Mutating a minibinder against a phospholipase/carboxylesterase/thioesterase domain

The surface this binder covers is mostly loops, with a helix near the target's N-terminus and short helical stretches further along the chain. It offers a mix of aromatic, aliphatic and charged side chains. The target is a phospholipase/carboxylesterase/thioesterase domain-containing protein from Acidobacteriota, possibly just one domain of it, and the binder is a 93-residue minibinder with two helices and four strands. All structures and effects on binding here come from computation, so treat them as plausible guesses rather than measurements.

Target sequence: MQRGKTNAPHSVSAISLRQMAGPETSQSIEKTINADIKLYYDLHAAEQPSAPLLIALHGYGANKKQMMREALQMAPEGFAVVSLQGFHQHLKEPKEPGGPLRFGFGWLSNFHPEDSVRVHHQALLDLIQILSDDKTIDPKRVFLLGFSQTCALNYRFAFTHPGILRGVIGICGGLPGDWETSESYKPTNAAVFHLAGEKDEFYPPARVSDYEARLKLRSQNVQFKSYDAAHEIIPAMRDDVRAWLKKG

Starting binder sequence: MSKEEELKELVKILAEAEELTLEAIKEISREAAKIVFDTESDGFEILGFERIPYPDPTHIVVRLRYEGKLYRIVFNYDNKGEVSYVLTELPES

Predicted starting complex, target first:
Amino acid sequence: MQRGKTNAPHSVSAISLRQMAGPETSQSIEKTINADIKLYYDLHAAEQPSAPLLIALHGYGANKKQMMREALQMAPEGFAVVSLQGFHQHLKEPKEPGGPLRFGFGWLSNFHPEDSVRVHHQALLDLIQILSDDKTIDPKRVFLLGFSQTCALNYRFAFTHPGILRGVIGICGGLPGDWETSESYKPTNAAVFHLAGEKDEFYPPARVSDYEARLKLRSQNVQFKSYDAAHEIIPAMRDDVRAWLKKG
Amino acid sequence: MSKEEELKELVKILAEAEELTLEAIKEISREAAKIVFDTESDGFEILGFERIPYPDPTHIVVRLRYEGKLYRIVFNYDNKGEVSYVLTELPES
């Protein structure tokens, strides 16, 4: 709903505010080097070898331990479960004024975000290969789950690497911003399950209402469901993901 | 500049700046709150700020107190520079 227009009252100048964002430099040249880093995941192995695999990625500000607890409630019996740790550690504001700072992890930053996307994609490929090579999982039965920030990031992977995933699950998250315009996204045989919260402040109904149709541009097997939930994973979502995974 | 255009510029600064001082964050958030609440009041107390970075969309989360009540505003800043928001009144504890 459009609010009523008010006359231009006193306001802070946009130029003034931009100057507070830091100095500009004009003479230096940005250069790069490559580096090797370790990425961390938790593994809940199945009792049988060559198991189906659920790879679960936490949202911004969370961690692999928290997401493993969620993923274990969604994985059917017989699944191996991986929870990958986001590779950008950051501090979070205290829950209460004066309380302790907390740590969280994320997957992207505004500084060269394409590099973070590349690391995410390569990490998933390497992880699947490692677990396939040691017979922990069946590489033809791999499912990828994301919440919030990792929902769109996982769709970037699923639709730029067709043939890798059996399915992809997005909870309370978005589509890639370049979904309609990028030539990188390919049709996939992967099944898609997108779950949204009707009270989600980050991905409200108005934003997500066209997601099912947009996902169907590139997948023949799309399920979309809305829940009476905020920006959260609720028991009904866990039950539905588990049932969906049993079918795959 | 219209209030809608002003809000876009304020949220753009919060979403895109690589460095912001606490004072800049508070000032920009207060100006954005005036637009959201359709008021010229100086009575906003900024209690918290979080930027959830790109890509799709960037979220700017502002917690504030106004007229004795607690609120959260979640701004969405998309790839096309469009801004939307959800304002929620929070329980007092």

Mutations are always in the binder. Each mutant is built on and compared with the parent sequence, meaning the best design up to that point.

A17E changes a loop alanine that has no steady contact with the target. Predicted affinity stays about the same, and the parent sequence is kept. The glutamate finds no lasting partner either, which probably explains why the added charge matters so little.

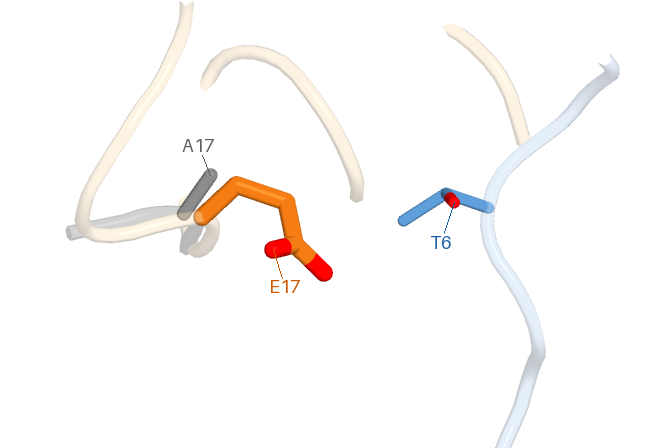
A17E near target Thr6, with the old binder laid onto the new pose, the old side chain in gray, the new one in orange and the target residue in blue. Each close-up shows one of several predicted models, with close polar atoms joined by dashes; the discussion ignores those that don't recur across predictions.

P57Q replaces a proline in the second strand that rests against target Arg207. This mutant is predicted to bind worse and is dropped. Gln57 lies against target Tyr203 and hydrogen bonds to it, while binder Tyr54 leaves target Pro113 for Ser148, Gln149 and Tyr203. Binder His59 loses its own hydrogen bond to Tyr203, and binder Val74 loses touch with target Glu201. With these neighbors, the glutamine may disturb more than it adds.

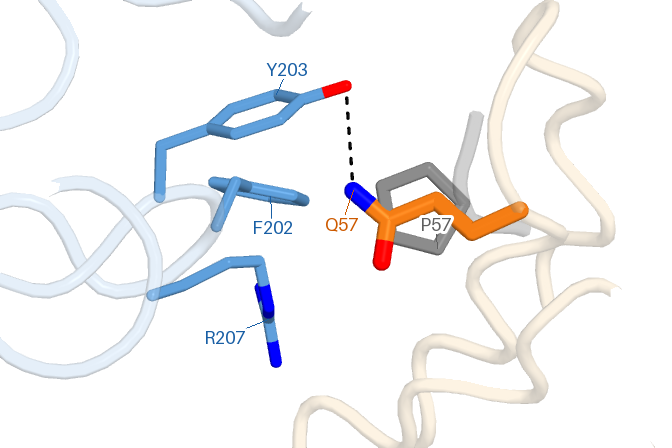
P57Q with target Phe202, Tyr203 and Arg207.

E6R reverses the charge of a first-helix glutamate with no stable target contact. Affinity is expected to be essentially unchanged, so Glu6 stays. The pose shifts, but the arginine only grazes target Ser13, presumably too lightly to count.

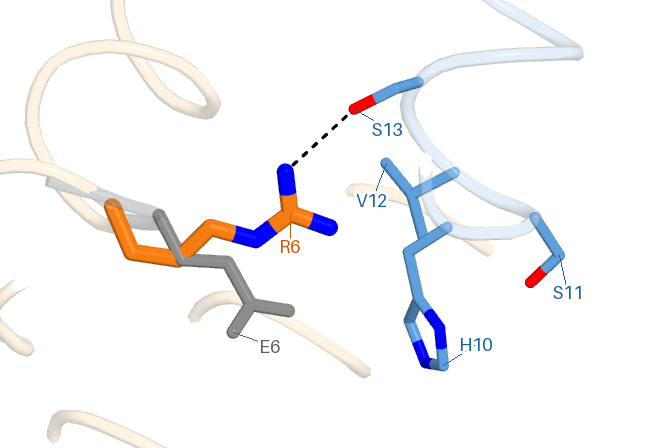
E6R with target His10, Ser11, Val12 and Ser13.

M1Y+R72D alters the first residue, which has no regular partner, and a third-strand arginine that forms a salt bridge with target Glu201. The pair is predicted to weaken binding greatly and is discarded. The mutant cannot be placed on the target with confidence. Turning a salt bridge into a repulsion between carboxylates is the likely cause, although neither mutation is tested alone.

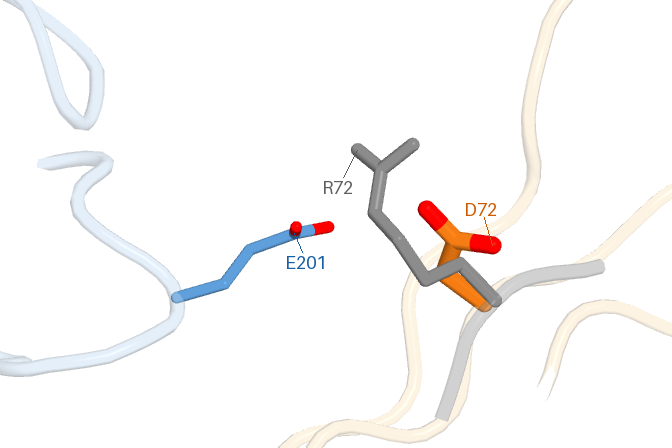
R72D with target Glu201.

H59F+N76H changes two strand residues. Binder His59 touches target Phe202 and Tyr203 and hydrogen bonds to the latter, while binder Asn76 sits against target Arg207. The mutant is predicted to bind about as well as the parent sequence, which is retained. Phe59 keeps the aromatic contacts without the hydrogen bond. His76 hydrogen bonds to target Arg207 and the Glu201 backbone and touches Phe202 and Pro204, while binder Val86 loses Pro204. Gains and losses may simply cancel.

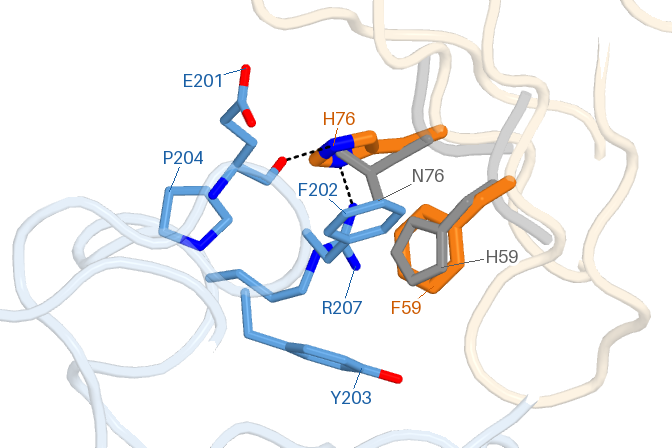
H59F+N76H with target Glu201, Phe202, Tyr203, Pro204 and Arg207.

P55D replaces a loop proline that lies against target Leu108 and Arg156. It is expected to enhance affinity and joins the parent sequence. Asp55 forms a salt bridge with Arg156, touches target Pro176 and hydrogen bonds to the backbone of target Gly177. Nearby, binder Asp56 gains a salt bridge with target Arg207, and binder Tyr54 picks up target Leu108 and a backbone hydrogen bond with Asn110, though Val86 again loses target Pro204. A short carboxylate probably suits this spot because it can pair with the arginine and accept a backbone hydrogen bond, and a proline ring does neither.

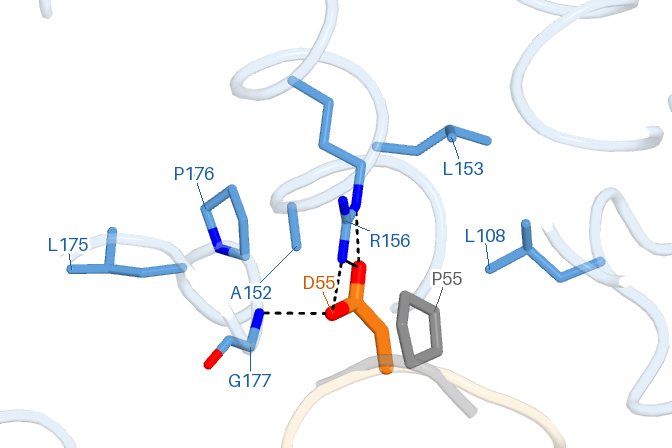
P55D with target Leu108, Arg156, Pro176, Gly177 and their neighbors.

N76H now comes alone, at an asparagine that in the current parent sequence only brushes target Glu201, Phe202 and Pro204. It is predicted to strengthen binding and is carried forward. His76 hydrogen bonds to the Glu201 backbone and leans on Pro204. The pose shifts, with binder His59 moving its hydrogen bond from target Tyr203 to the Phe202 backbone, while binder Asp56 loses its salt bridge and Tyr54 loses contact with target Arg156. The larger ring seems to reach this loop better. The earlier neutral result with His76 could reflect either the accompanying Phe59 or the absence of Asp55.

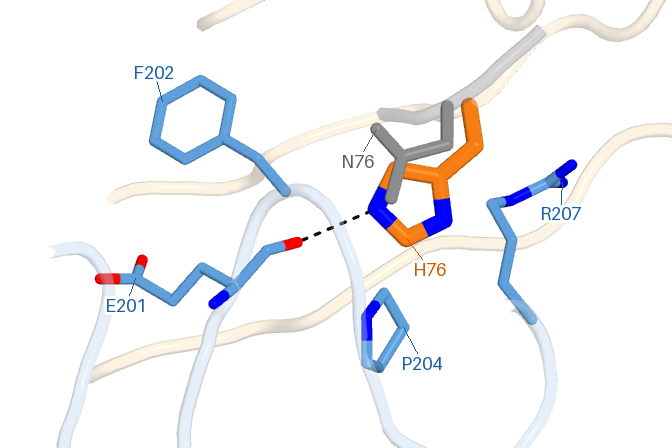
N76H with target Glu201, Phe202, Pro204 and Arg207.

P57Q+H59N replaces the proline beside target Arg207 and the histidine that touches target Phe202 and Tyr203 and bonds to the Phe202 backbone. This mutant is predicted to bind better and becomes the parent sequence. Gln57 hydrogen bonds to Tyr203 and the Phe202 backbone and lies along Tyr203 and Arg207, while Asn59 just rests on Phe202. In the shifted pose, binder Tyr54 trades target Leu108 and Asn110 for Ser148 and Gln149, binder Ile28 meets target Leu17, and binder Ile52 leaves Phe202.

Since P57Q alone is expected to reduce affinity in the starting design, context evidently matters. Perhaps the smaller Asn59 lets glutamine take over the histidine's hydrogen bonding role. Asp55 and His76 are also present now, however, so H59N cannot be given the credit on its own.

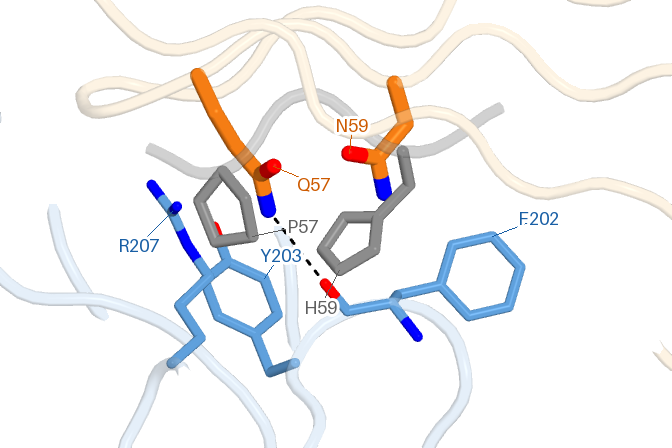
P57Q+H59N with target Phe202, Tyr203 and Arg207.

K3R swaps a first-helix lysine that makes no persistent target contact. No real change in affinity is predicted, and Lys3 remains. The arginine carries the same charge and is equally unengaged.

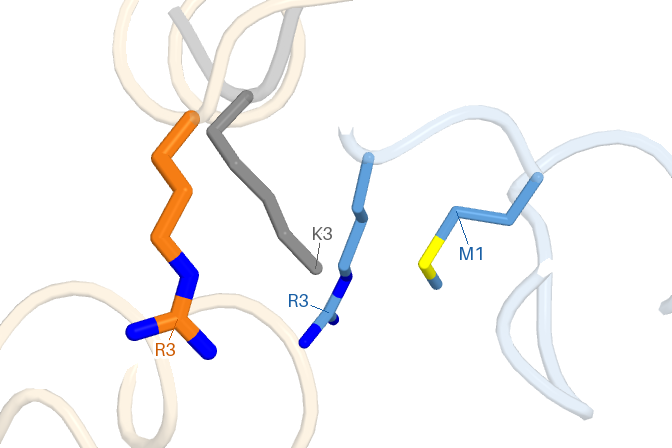
K3R with target Met1 and Arg3.

A24V+T88N changes a second-helix alanine touching target Met20 and a fourth-strand threonine that contacts and hydrogen bonds to target Glu201. Predicted binding holds level, and the pair is not adopted. Val24 has no steady contact, Asn88 reproduces the threonine's interactions, and binder Val61 gains target Phe202. This looks like a roughly even exchange.

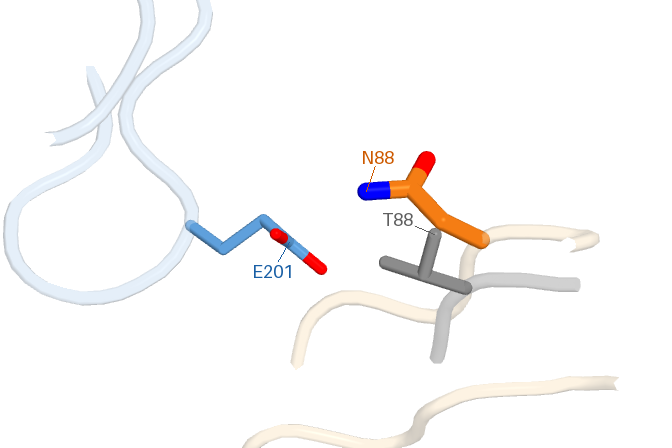
T88N with target Glu201.

I28V shortens a second-helix isoleucine that meets target Leu17. The mutant is expected to bind much like the parent sequence, which stays. Valine no longer reliably reaches the target, suggesting that this hydrophobic contact contributes little.

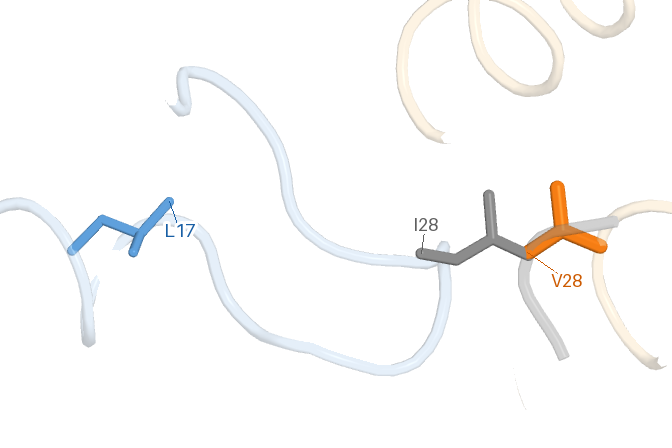
I28V with target Leu17.

Y54E+D55P changes adjacent loop residues. Binder Tyr54 sits against target Ser148, Gln149 and Tyr203. Binder Asp55 bonds to target Arg156 and the Gly177 backbone, touches Ala152 and Pro176, and lies near the like charge of Asp178. The pair is expected to reduce affinity sharply and is rejected. Glu54 touches Gln149 and hydrogen bonds to Tyr203, while binder Gln57 switches its hydrogen bond from Tyr203 to target Arg207. Pro55 makes only nonpolar contacts, with target Leu108, Ala152 and Leu153. Undoing P55D probably accounts for some of the loss, and removing the aromatic ring may add to it.

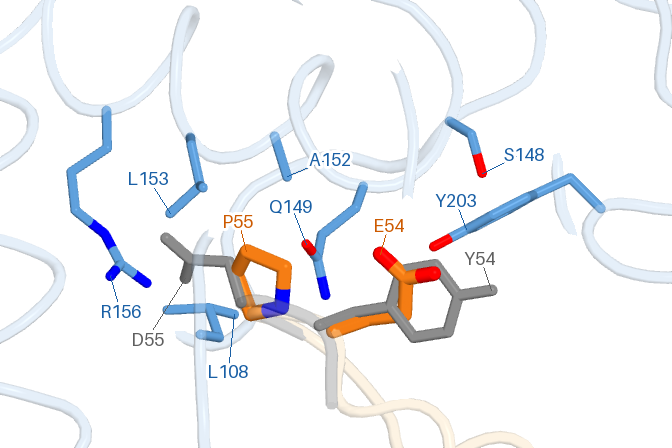
Y54E+D55P with target Leu108, Ser148, Gln149, Ala152, Leu153, Arg156 and Tyr203.

L10F+I28G mutates a residue in each helix, both in contact with target Leu17. Predicted affinity is about the same, so neither is kept. Phe10 spreads over target Ser13, Ala14 and Leu17, while Gly28 hardly reaches Leu17. Binder Asp56 loses a backbone hydrogen bond with target Arg207, and binder Thr88 sits less closely against target Glu201. The larger ring may offset these losses, or this helical patch may just be tolerant.

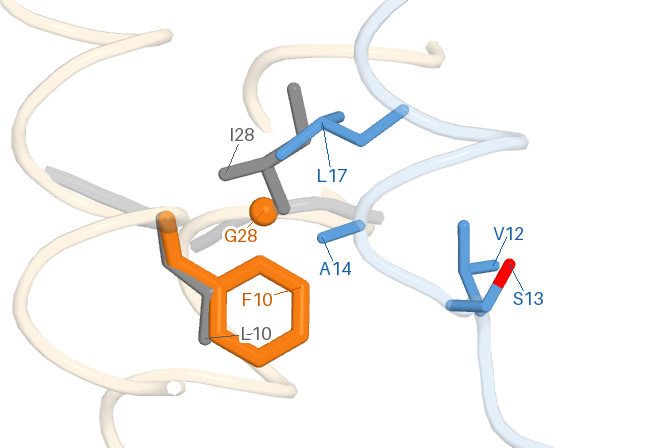
L10F+I28G with target Val12, Ser13, Ala14 and Leu17.

D55W+V74K replaces the aspartate paired with target Arg156 and a third-strand valine nestled against target Glu201 and Phe202. This mutant is predicted to bind far worse and is set aside. No reliable pose emerges, so there are no new contacts to read. Tryptophan cannot form the salt bridge and may be too bulky, and lysine may fit poorly in the valine's place, but their effects cannot be separated.

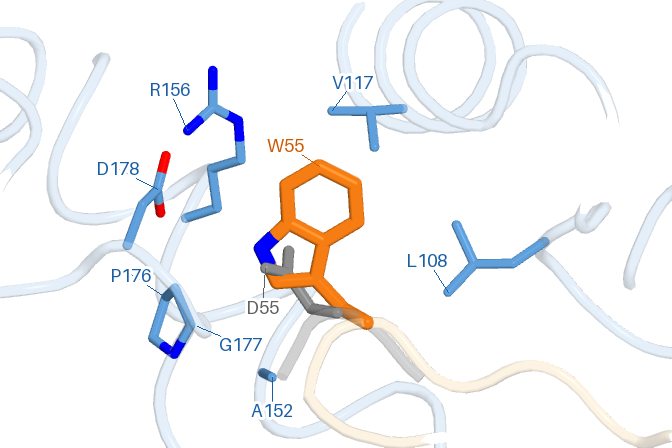
D55W with target Leu108, Val117, Ala152, Arg156, Pro176, Gly177 and Asp178.

A17I returns to the loop alanine, still without a steady target partner. Binding is predicted to be about unchanged, and Ala17 stays. Like glutamate, isoleucine makes no lasting contact, so the position appears to lie outside the interface.

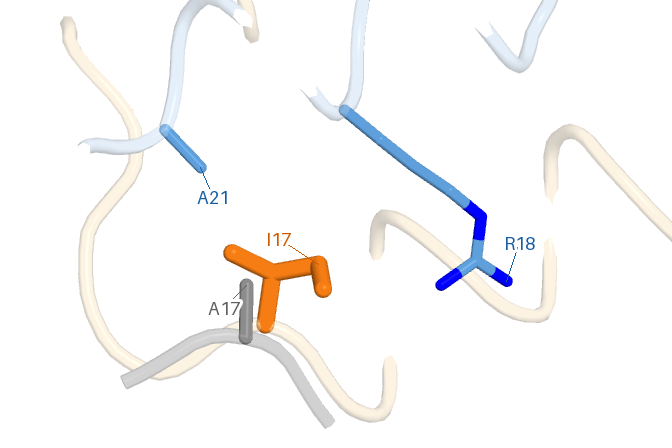
A17I with target Arg18 and Ala21.

Q57D replaces the glutamine that hydrogen bonds to target Tyr203 and the Phe202 backbone and lies against Arg207. It is predicted to weaken binding, so Gln57 is retained. Asp57 forms a salt bridge with Arg207 but gives up the glutamine's hydrogen bonds, and binder Asp56 loses its backbone bond with that arginine. New contacts from binder Tyr54 to target Ser148 and from binder Val61 to Phe202 apparently do not compensate. Aspartate is shorter and lacks the amide donor, which probably matters more here than a charge pair.

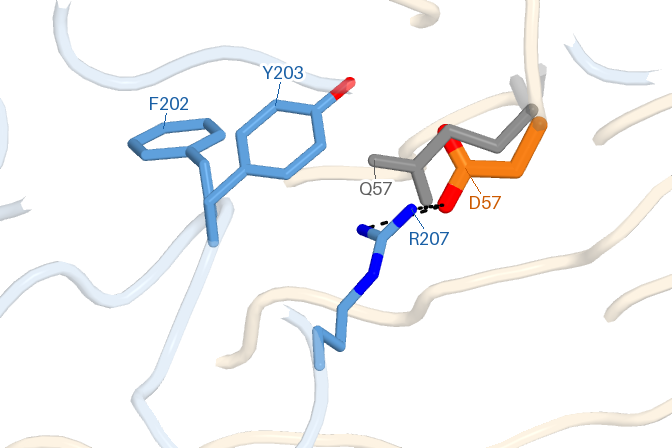
Q57D with target Phe202, Tyr203 and Arg207.

The best design overall is P55D+P57Q+H59N+N76H. It is predicted to bind far better than the start, and its interface is modelled with confidence.

Final binder sequence: MSKEEELKELVKILAEAEELTLEAIKEISREAAKIVFDTESDGFEILGFERIPYDDQTNIVVRLRYEGKLYRIVFHYDNKGEVSYVLTELPES

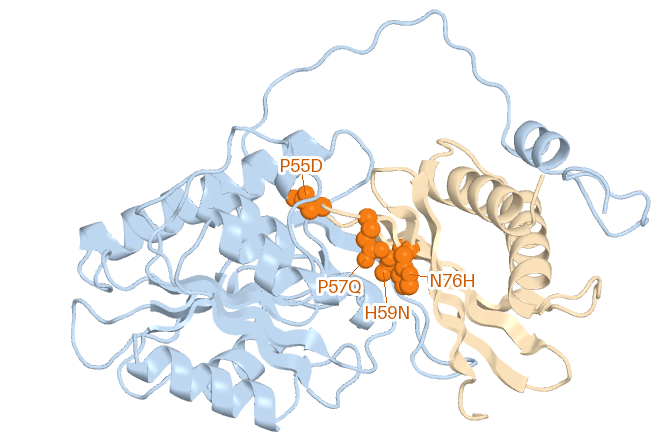
The whole final complex, with the target in pale blue, the binder in pale orange and the side chains that differ from the start as orange spheres.

For this target, the predictions favor a binder that engages the Arg156 and Gly177 site together with the stretch from Glu201 to Arg207. At binder position 55 they prefer a short acidic side chain that meets both target Arg156 and the Gly177 backbone. At 76 they favor histidine, reaching the target's Glu201 backbone and Pro204. At 57 they favor a neutral amide long enough to bond to target Tyr203 and the Phe202 backbone, although that benefit appears only alongside binder Asn59, Asp55 and His76.

They also favor keeping binder Arg72 opposite target Glu201, the aromatic Tyr54 and the compact Val74, though the evidence for each comes from a double mutant. The changes to avoid are proline at 55, aspartate at 57 and, less certainly, a bulky ring at 55, an acid at 54 or 72, or lysine at 74. The mutations tried in the binder's helices and at position 17 make little difference to predicted affinity.